Engineer: The target is the putative esterase HI_1161 from Eubacteriales: MIDFEQIKKDRNMQNGFINQIGFVVTDVKKGYAKGEIALTEMHGNPIGSIHGGVLFSLADSVGGVAATTAGSFCTTVNGTINYLNPAIGCKKLAGEARPIKIGRRLAVIQVTITDETERIIACATMTYQYLGDKIPFPYKDEKESES

The starting minibinder is: MSEKVRKLKELLEEMIRYALKHAADGGVAQRMKDEFTRLIAEAGDDEEKLREVLEALKKDFFNMFGQ

Computed backbone of the complex, before any changes:
């Protein structure tokens, strides 16, 4: 059984681009992930509008975590985002990734992005291609939980 | 030669093979293989040291393959 808490911990412990813009995974389940970005001036312009690239990055990152719960790392093939409401004055963005289809080679993930009041800011459809082999670590199993 | 030590070594070797097969940058994967082969040898059969090696390798793994 895949250890979803370990996936969350390992993703949050990285120090890459996504982590530096403030992305944090807050929940991981089979086919599902949730993550957040606490917004600062770096994410937008002086009038408080949030850069569309921040929104796409949130969608891609949380969607990728959701796809990874199938037990294989993946790469982004395509993503389409619709910017539905302006993110002006928002303190936080939350992305929620739900599976449309997780197949053998591809995953299609729906991401909804909301602000702290749960107002919908954007939605995205993301497609990932799996590397093909299982992630070799770590899986929970009953034997380890007993010792 | 405990069962836990054997499983840890097998996992570490599997992770190295995975990195060599899938990494976009073969030079990075080779440097990782060389470093972790040395660390595994230095740890010997010490379970605590092997678990420290595993945590270090996981960080490199997620840097290589994580979304």
């Amino acid at each position: 059984m895949i250890d979803f808490e370990q996936i969350k911990k390992d993703r949050n412990m990285q120090n890459g681009f996504i982590n530096q813009i403030g992305f944090v995974v807050t929940d991981v389940k089979k086919g599902y992930a949730k993550g957040e970005i606490a917004l600062t001036e770096m994410h937008g312009n002086p009038i408080g509008s949030i850069h569309g690239g921040v929104l796409f990055s949130l969608a891609d990152s949380v969607g990728g975590v959701a796809a990874t719960t199938a037990g294989s790392f993946c790469t982004t093939v395509n993503g389409t985002i619709n910017y539905l409401n302006p993110a002006i004055g928002c303190k936080k963005l939350a992305g929620e990734a739900r599976p449309i289809k997780i197949g053998r080679r591809l995953a299609v993930i729906q991401v909804t992005i909301t602000d702290e009041t749960e107002r919908i800011i954007a939605c995205a459809t993301m497609t990932y291609q799996y590397l093909g082999d299982k992630i070799p670590f770590p899986y929970k199993d009953e034997k380890e939980s007993e010792s | 030669m405990s069962e836990k030590v054997r499983k840890l070594k097998e996992l570490l070797e599997e992770m190295i093979r995975y990195a060599l097969k899938h990494a976009a940058d073969g030079g990075v994967a080779q440097r990782m293989k060389d470093e972790f082969t040395r660390l595994i040898a230095e740890a010997g059969d010490d379970e605590e040291k092997l678990r420290e090696v595993l945590e270090a390798l996981k960080k490199d793994f997620f840097n290589m393959f994580g979304q």

Analyst: All structures and changes in binding here are computed, not measured.

Engineer: The first round makes M15D and H22I in the binder's first helix. What happens?

Analyst: Predicted affinity is lower. Neither the starting design nor this variant can be placed reliably on the target, so contacts offer no explanation, and the start remains the current lead.

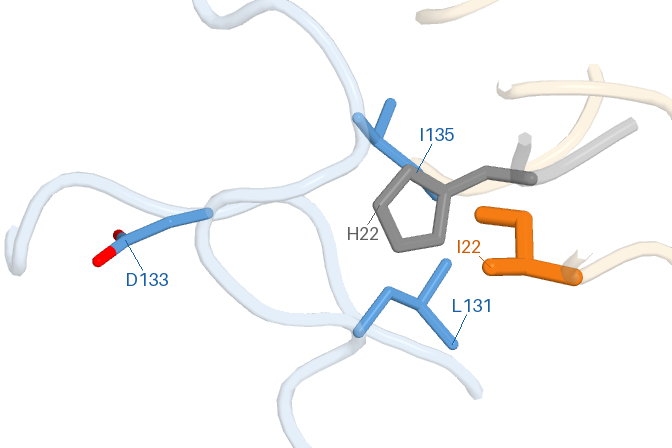
H22I near target residues Leu131, Asp133 and Ile135, with the old side chain gray, the new one orange and the target's residues blue. Each close-up shows one of several predicted models, with close polar atoms joined by dashes; some don't hold up in repeat predictions, and the text doesn't count them.

Engineer: What about G27E and K33R in the second helix, V53A in the third and Q67N at the tail?

Analyst: They are predicted to weaken binding. The binder's position is still uncertain, so the cause is unclear. None is kept.

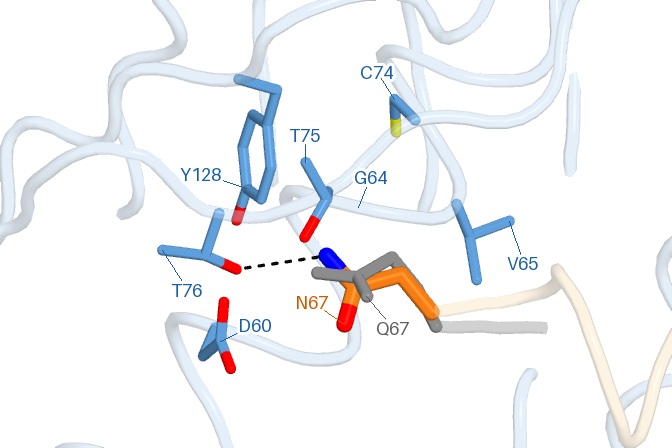
Q67N with target residues Asp60, Gly64, Cys74 and Thr76.

Engineer: And K4R and E14G in the first helix, with F61T and F62M in the third?

Analyst: The modelled interface deteriorates. Glycine tends to loosen helices and two aromatic rings are gone, but without a trustworthy pose these are only possible causes.

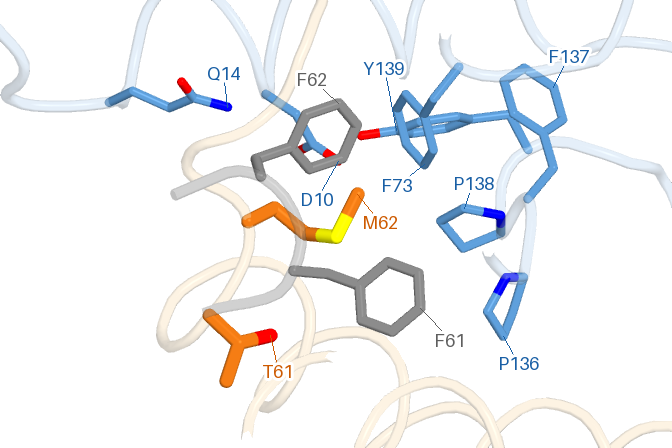
F62M and F61T among target residues Gln14, Phe73, Pro136 and Tyr139.

Engineer: How do L11I, K59A, G66S and Q67N fare?

Analyst: Predicted affinity is about the same. These changes to the first helix, third helix and tail leave the placement unresolved, and we stay with the starting design.

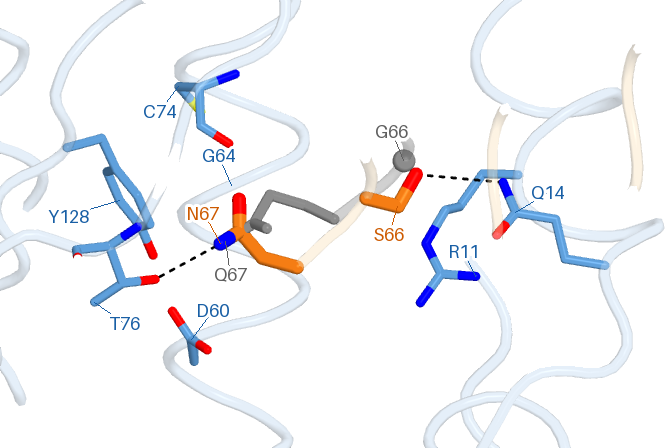
Q67N and G66S near target residues Arg11, Gln14, Asp60 and Thr76.

Engineer: What if the binder's far end takes F65Y and Q67D?

Analyst: That pair is predicted to weaken binding and is dropped. It adds a hydroxyl and a negative charge, but no dependable pose shows what either meets.

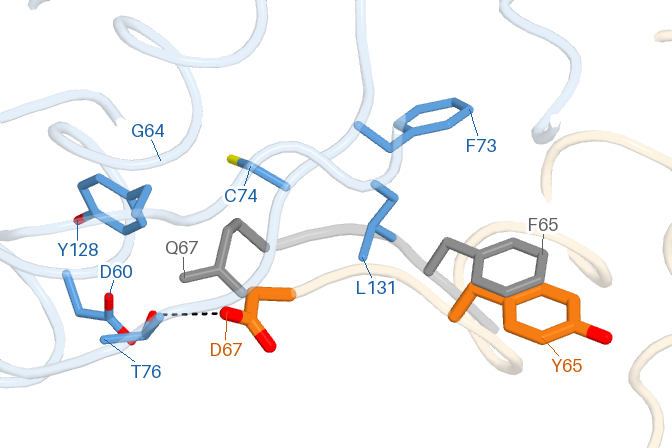
Q67D and F65Y beside target residues Asp60, Phe73, Thr76 and Leu131.

Engineer: Next come E14R in the first helix and Q67K at the tail.

Analyst: The modelled interface improves greatly, and this becomes the current lead. The binder now has a defined position, with its Arg14 resting against target Pro136. Its Lys67 forms a salt bridge with target Asp60, hydrogen-bonds to Thr76 and lies against Gly64, Cys74 and Tyr128, while its backbone bonds to target Arg11.

Lysine's long chain and charged tip seem suited to reaching that acid, which asparagine and aspartate could not pair with in the same way. Still, the swaps arrive together, so neither gets sole credit.

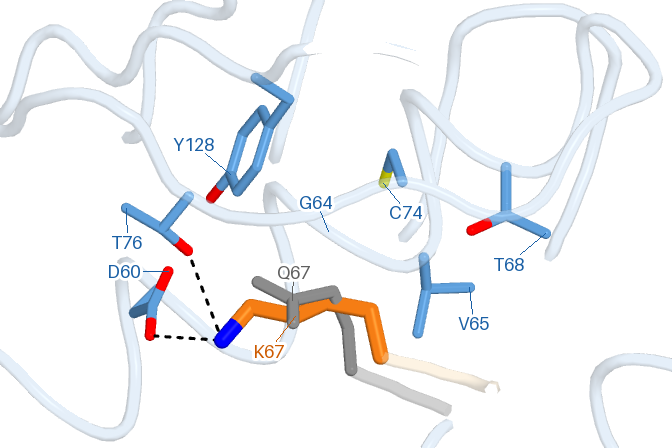
Q67K among target residues Asp60, Gly64, Cys74, Thr76 and Tyr128.

Engineer: From there, what do R51K, F61M and F62Y in the third helix do alongside K67N?

Analyst: Predicted affinity is far lower, and the pose becomes unreliable. Asparagine cannot keep the salt bridge to target Asp60, and methionine replaces the binder's Phe61 ring, which sits against target Phe73, Ile135 and Pro136. Either could matter, though the other swaps cannot be excluded. The current lead stands.

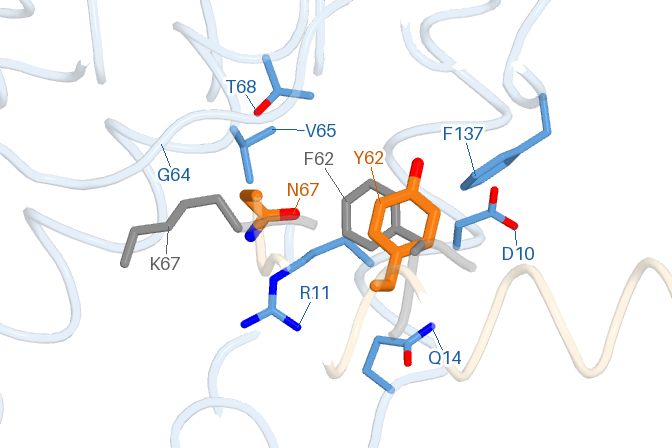
K67N and F62Y near target residues Asp10, Arg11, Gln14 and Gly64.

Engineer: Suppose the swaps are Y18L, E55Q and F62V.

Analyst: The modelled interface deteriorates sharply, leaving no clear placement. In the current lead, binder Tyr18 lies along target Lys134, Ile135 and Pro136, and binder Glu55 hydrogen-bonds to target Gln6. Binder Phe62 nestles among target Ile7, Asp10, Arg11, Gln14, Phe73 and Tyr139. Valine is probably too small for that space, though all three sites change at once.

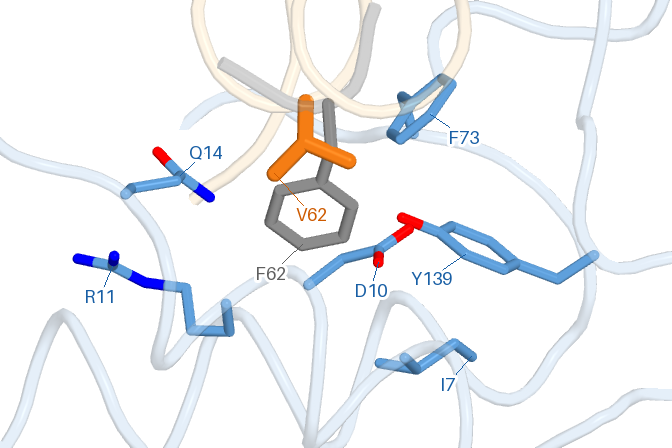
F62V surrounded by target residues Ile7, Asp10, Arg11, Gln14, Phe73 and Tyr139.

Engineer: How about R51K, E55N, N63Y and F65W, all in the third helix?

Analyst: These are predicted to weaken binding severely, and the pose is again uncertain. Binder Asn63 only grazes target Gln14 and Asn15, while binder Phe65 leans on target Ile135. Larger rings may crowd those spots, and the shorter Asn55 may fall short of target Gln6. Nothing carries forward.

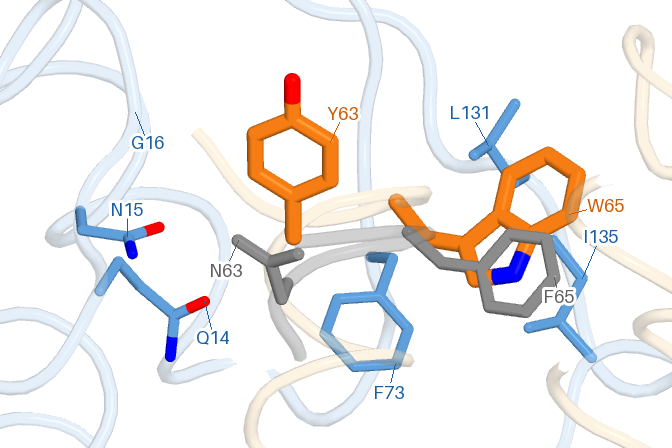
F65W and N63Y near target residues Gln14, Asn15, Phe73 and Ile135.

Engineer: What comes of L11N, E55A and F61M?

Analyst: Much lower predicted affinity, with no settled position. Binder Leu11 just brushes target Pro136, Pro138 and Glu142, so a polar replacement might instead disturb the binder's own packing. Alanine cannot make the side-chain bond to target Gln6, and the ring at binder position 61 is lost again. Their effects cannot be separated.

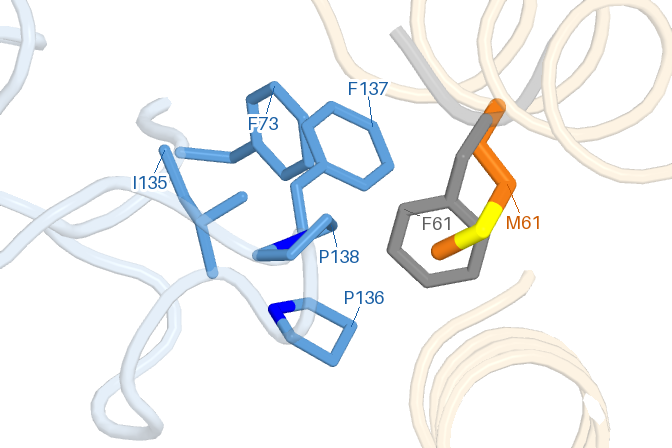
F61M beside target residues Phe73, Ile135, Pro136 and Pro138.

Engineer: And E10K, E35K and N63Q, one in each helix?

Analyst: The modelled interface improves, and all three enter the current lead. Glutamine is one carbon longer than asparagine, and binder Gln63 now rests on target Gln14 and hydrogen-bonds to the backbone of Asn15, both previously only grazed. Binder positions 10 and 35 make no lasting contact before or after. The extra reach is a plausible reason, but the charge reversals may also help near this acid-rich site.

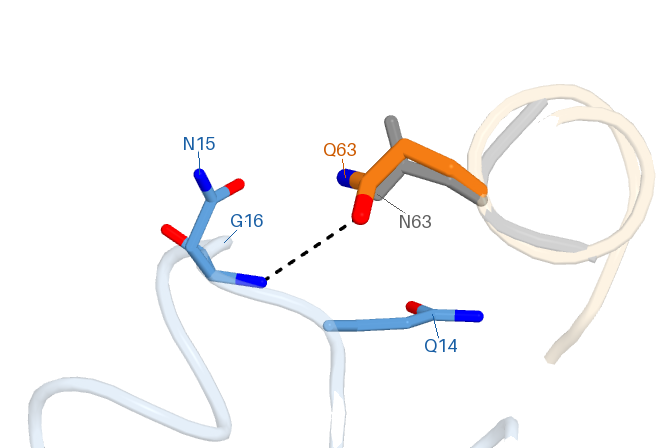
N63Q next to target residues Gln14, Asn15 and Gly16.

Engineer: Where do Y18N, R51Y and F62Y leave us?

Analyst: With far lower predicted affinity and no reliable pose, so they are discarded. Binder Asn18 offers less surface to the target's Lys134 to Pro136 stretch, and Tyr62 adds a hydroxyl in close quarters. Binder Arg51 has no persistent target contact to lose. The contacts do not single out a cause.

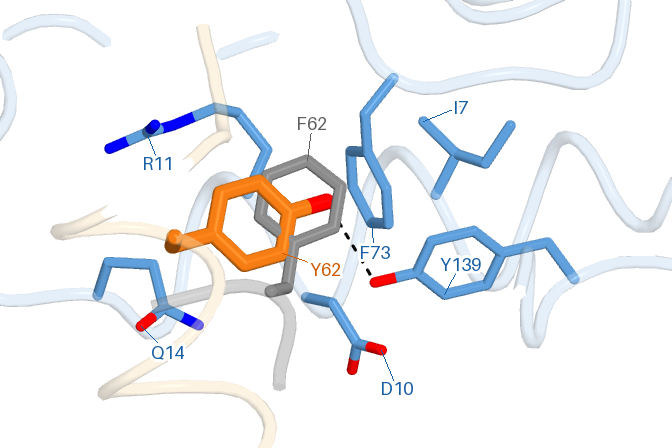
F62Y among target residues Ile7, Asp10, Arg11, Gln14, Phe73 and Tyr139.

Engineer: What about Y18Q with K59L?

Analyst: The modelled interface is essentially as good as before, and the current lead stays. Binder Lys59 sits near the like charge of target Lys9. Leucine removes that, touches target Asp10 and Met13, and bonds through its backbone to Gln14.

Meanwhile, binder Gln18 holds only target Pro136, with binder His22 taking over Lys134 and Ile135. Binder Phe65 gains target Phe73, but binder Phe62 loses target Ile7 and its backbone bond to Gln14, and binder Lys58 loses its bond to target Tyr139. Gains and losses may cancel.

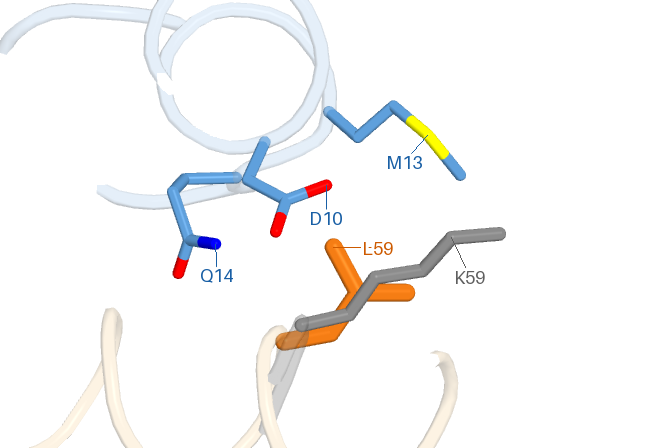
K59L with target residues Asp10, Met13 and Gln14.

Engineer: Now take E13R, V28A, K59L and F62Y together.

Analyst: This set is predicted to strengthen binding and becomes the current lead. Binder Leu59 again trades a likely repulsion for contact with target Asp10, Met13 and Gln14, this time with binder Tyr18 intact. Binder Tyr62 keeps target Asp10, Arg11, Gln14, Phe73 and Tyr139, giving up Ile7 and the backbone bond to Gln14.

Binder Gln63 loses its contacts, and positions 13 and 28, in the first and second helices, have no steady ones either way. No swap is isolated, but tyrosine at 62 is tolerated here, so its earlier partners may explain those losses.

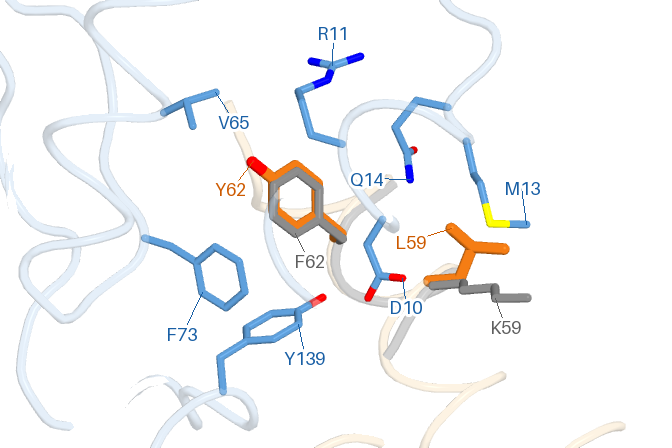
F62Y and K59L against target residues Asp10, Arg11, Met13, Gln14, Phe73 and Tyr139.

Engineer: What do E55Q and F61L do in the third helix?

Analyst: The modelled interface deteriorates substantially. Binder Gln55 loses the bond to target Gln6, and Leu61 meets target Phe137 instead of Phe73, Ile135 and Pro136. The whole binder shifts: its Met15 moves from target Pro138 to Phe137, and its Tyr18 from target Lys134 and Ile135 to Phe73 and Asp133. The original pair may help hold the binder in register, and both are retained.

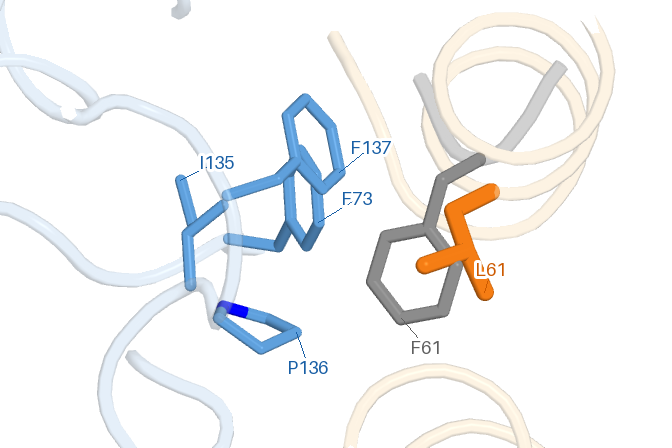
F61L near target residues Phe73, Ile135, Pro136 and Phe137.

Engineer: And E3D, near the binder's start, with F61W?

Analyst: Predicted affinity is much lower. Binder position 3 makes no regular contact in either form, which points toward the tryptophan. It keeps target Phe73 and Pro136, adds Pro138 and a hydrogen bond to the Pro136 backbone, but loses Ile135. Phenylalanine's shape probably fits this hydrophobic patch better, and an added bond need not compensate. Both swaps are dropped.

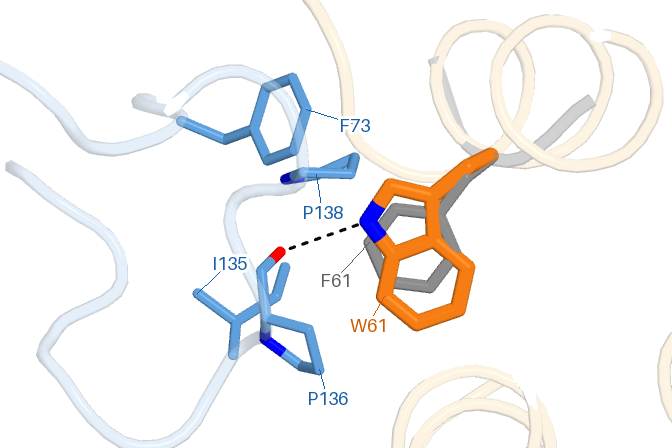
F61W beside target residues Phe73, Ile135, Pro136 and Pro138.

Engineer: How does the binder take K7Y, M15Q, F61L and F65L?

Analyst: They are predicted to weaken binding greatly, and its placement becomes doubtful. Binder Lys7 only skims target Glu142 and Glu144, but binder Met15 covers target Pro136 and Pro138, and binder Phe61 and Phe65 both meet target Ile135. Making these side chains more polar or smaller probably erodes the hydrophobic contact with that loop. The current lead is unchanged.

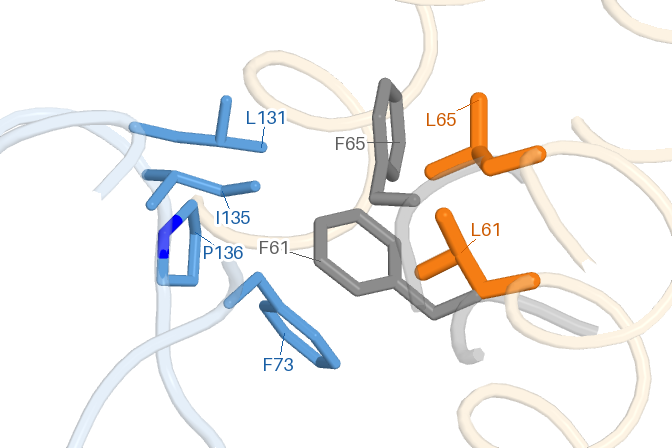
F65L and F61L, laid onto the earlier design's pose, with target residues Phe73, Leu131, Ile135 and Pro136.

Engineer: What about R14A and Y18D in the first helix?

Analyst: The modelled interface deteriorates steeply. In the current lead, binder Arg14 forms salt bridges with target Glu142 and Glu146, lies against Pro136 and Ser147, and bonds to the Ser147 backbone. Alanine keeps none of this. Binder Asp18 retains only target Pro136, binder His22 again fills in at Lys134 and Ile135, and binder Lys58 loses its bond to the target's Pro138 backbone.

Glutamine at 18 showed a similar trade without a net loss, so removing arginine is the likelier cause, though aspartate's charge may contribute.

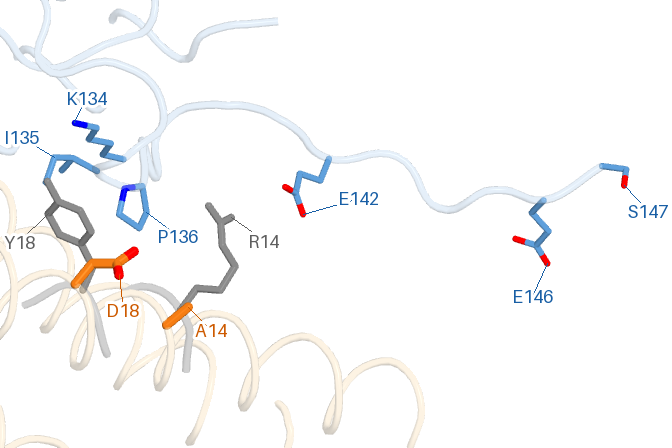
Y18D and R14A with target residues Lys134, Ile135, Pro136, Glu142, Glu146 and Ser147.

Engineer: Which design is best overall?

Analyst: The one from round fourteen, carrying E10K, E13R, E14R, V28A, E35K, K59L, F62Y, N63Q and Q67K. Its predicted affinity is far higher than the start's, and its interface is modelled with confidence: MSEKVRKLKKLLRRMIRYALKHAADGGAAQRMKDKFTRLIAEAGDDEEKLREVLEALKLDFYQMFGK

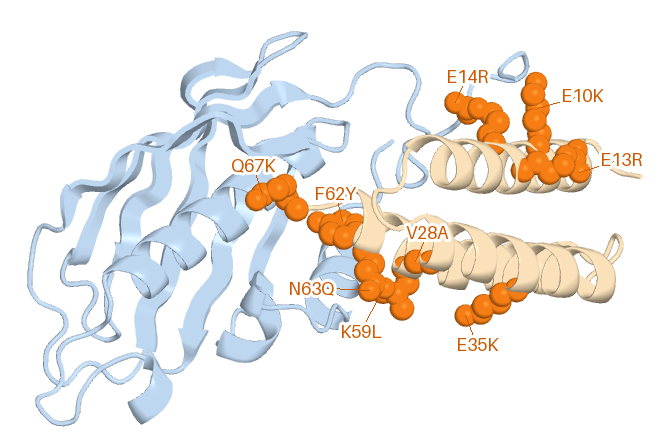
The whole final complex, with the target pale blue, the binder pale orange and side chains that differ from the start as orange spheres.

Engineer: So what does this target want from a binder?

Analyst: The predictions favor long, positively charged side chains facing its acids: binder Lys67 at target Asp60, and binder Arg14 at target Glu142 and Glu146, with binder Lys10 also touching Glu146.

They also favor hydrophobic cover for target Phe73 and the Ile135 to Pro138 loop, supplied by binder Met15, Tyr18, Phe61 and Phe65. Position 61 looks particular, since every replacement, smaller or larger, appears in a variant with lower predicted affinity, whereas position 18 can accept glutamine alongside K59L. Binder position 62 suits phenylalanine or tyrosine between target Arg11, Phe73 and Tyr139. Nearby, the models favor binder Leu59 against target Met13 and binder Glu55 bonding to target Gln6, while binder Lys58 holds target Pro138 and Tyr139.

They argue against stripping the positive charges at binder positions 14 and 67, resizing the rings at 61 and 65, or shrinking the one at 62. Because these swaps come in groups, each preference remains an inference.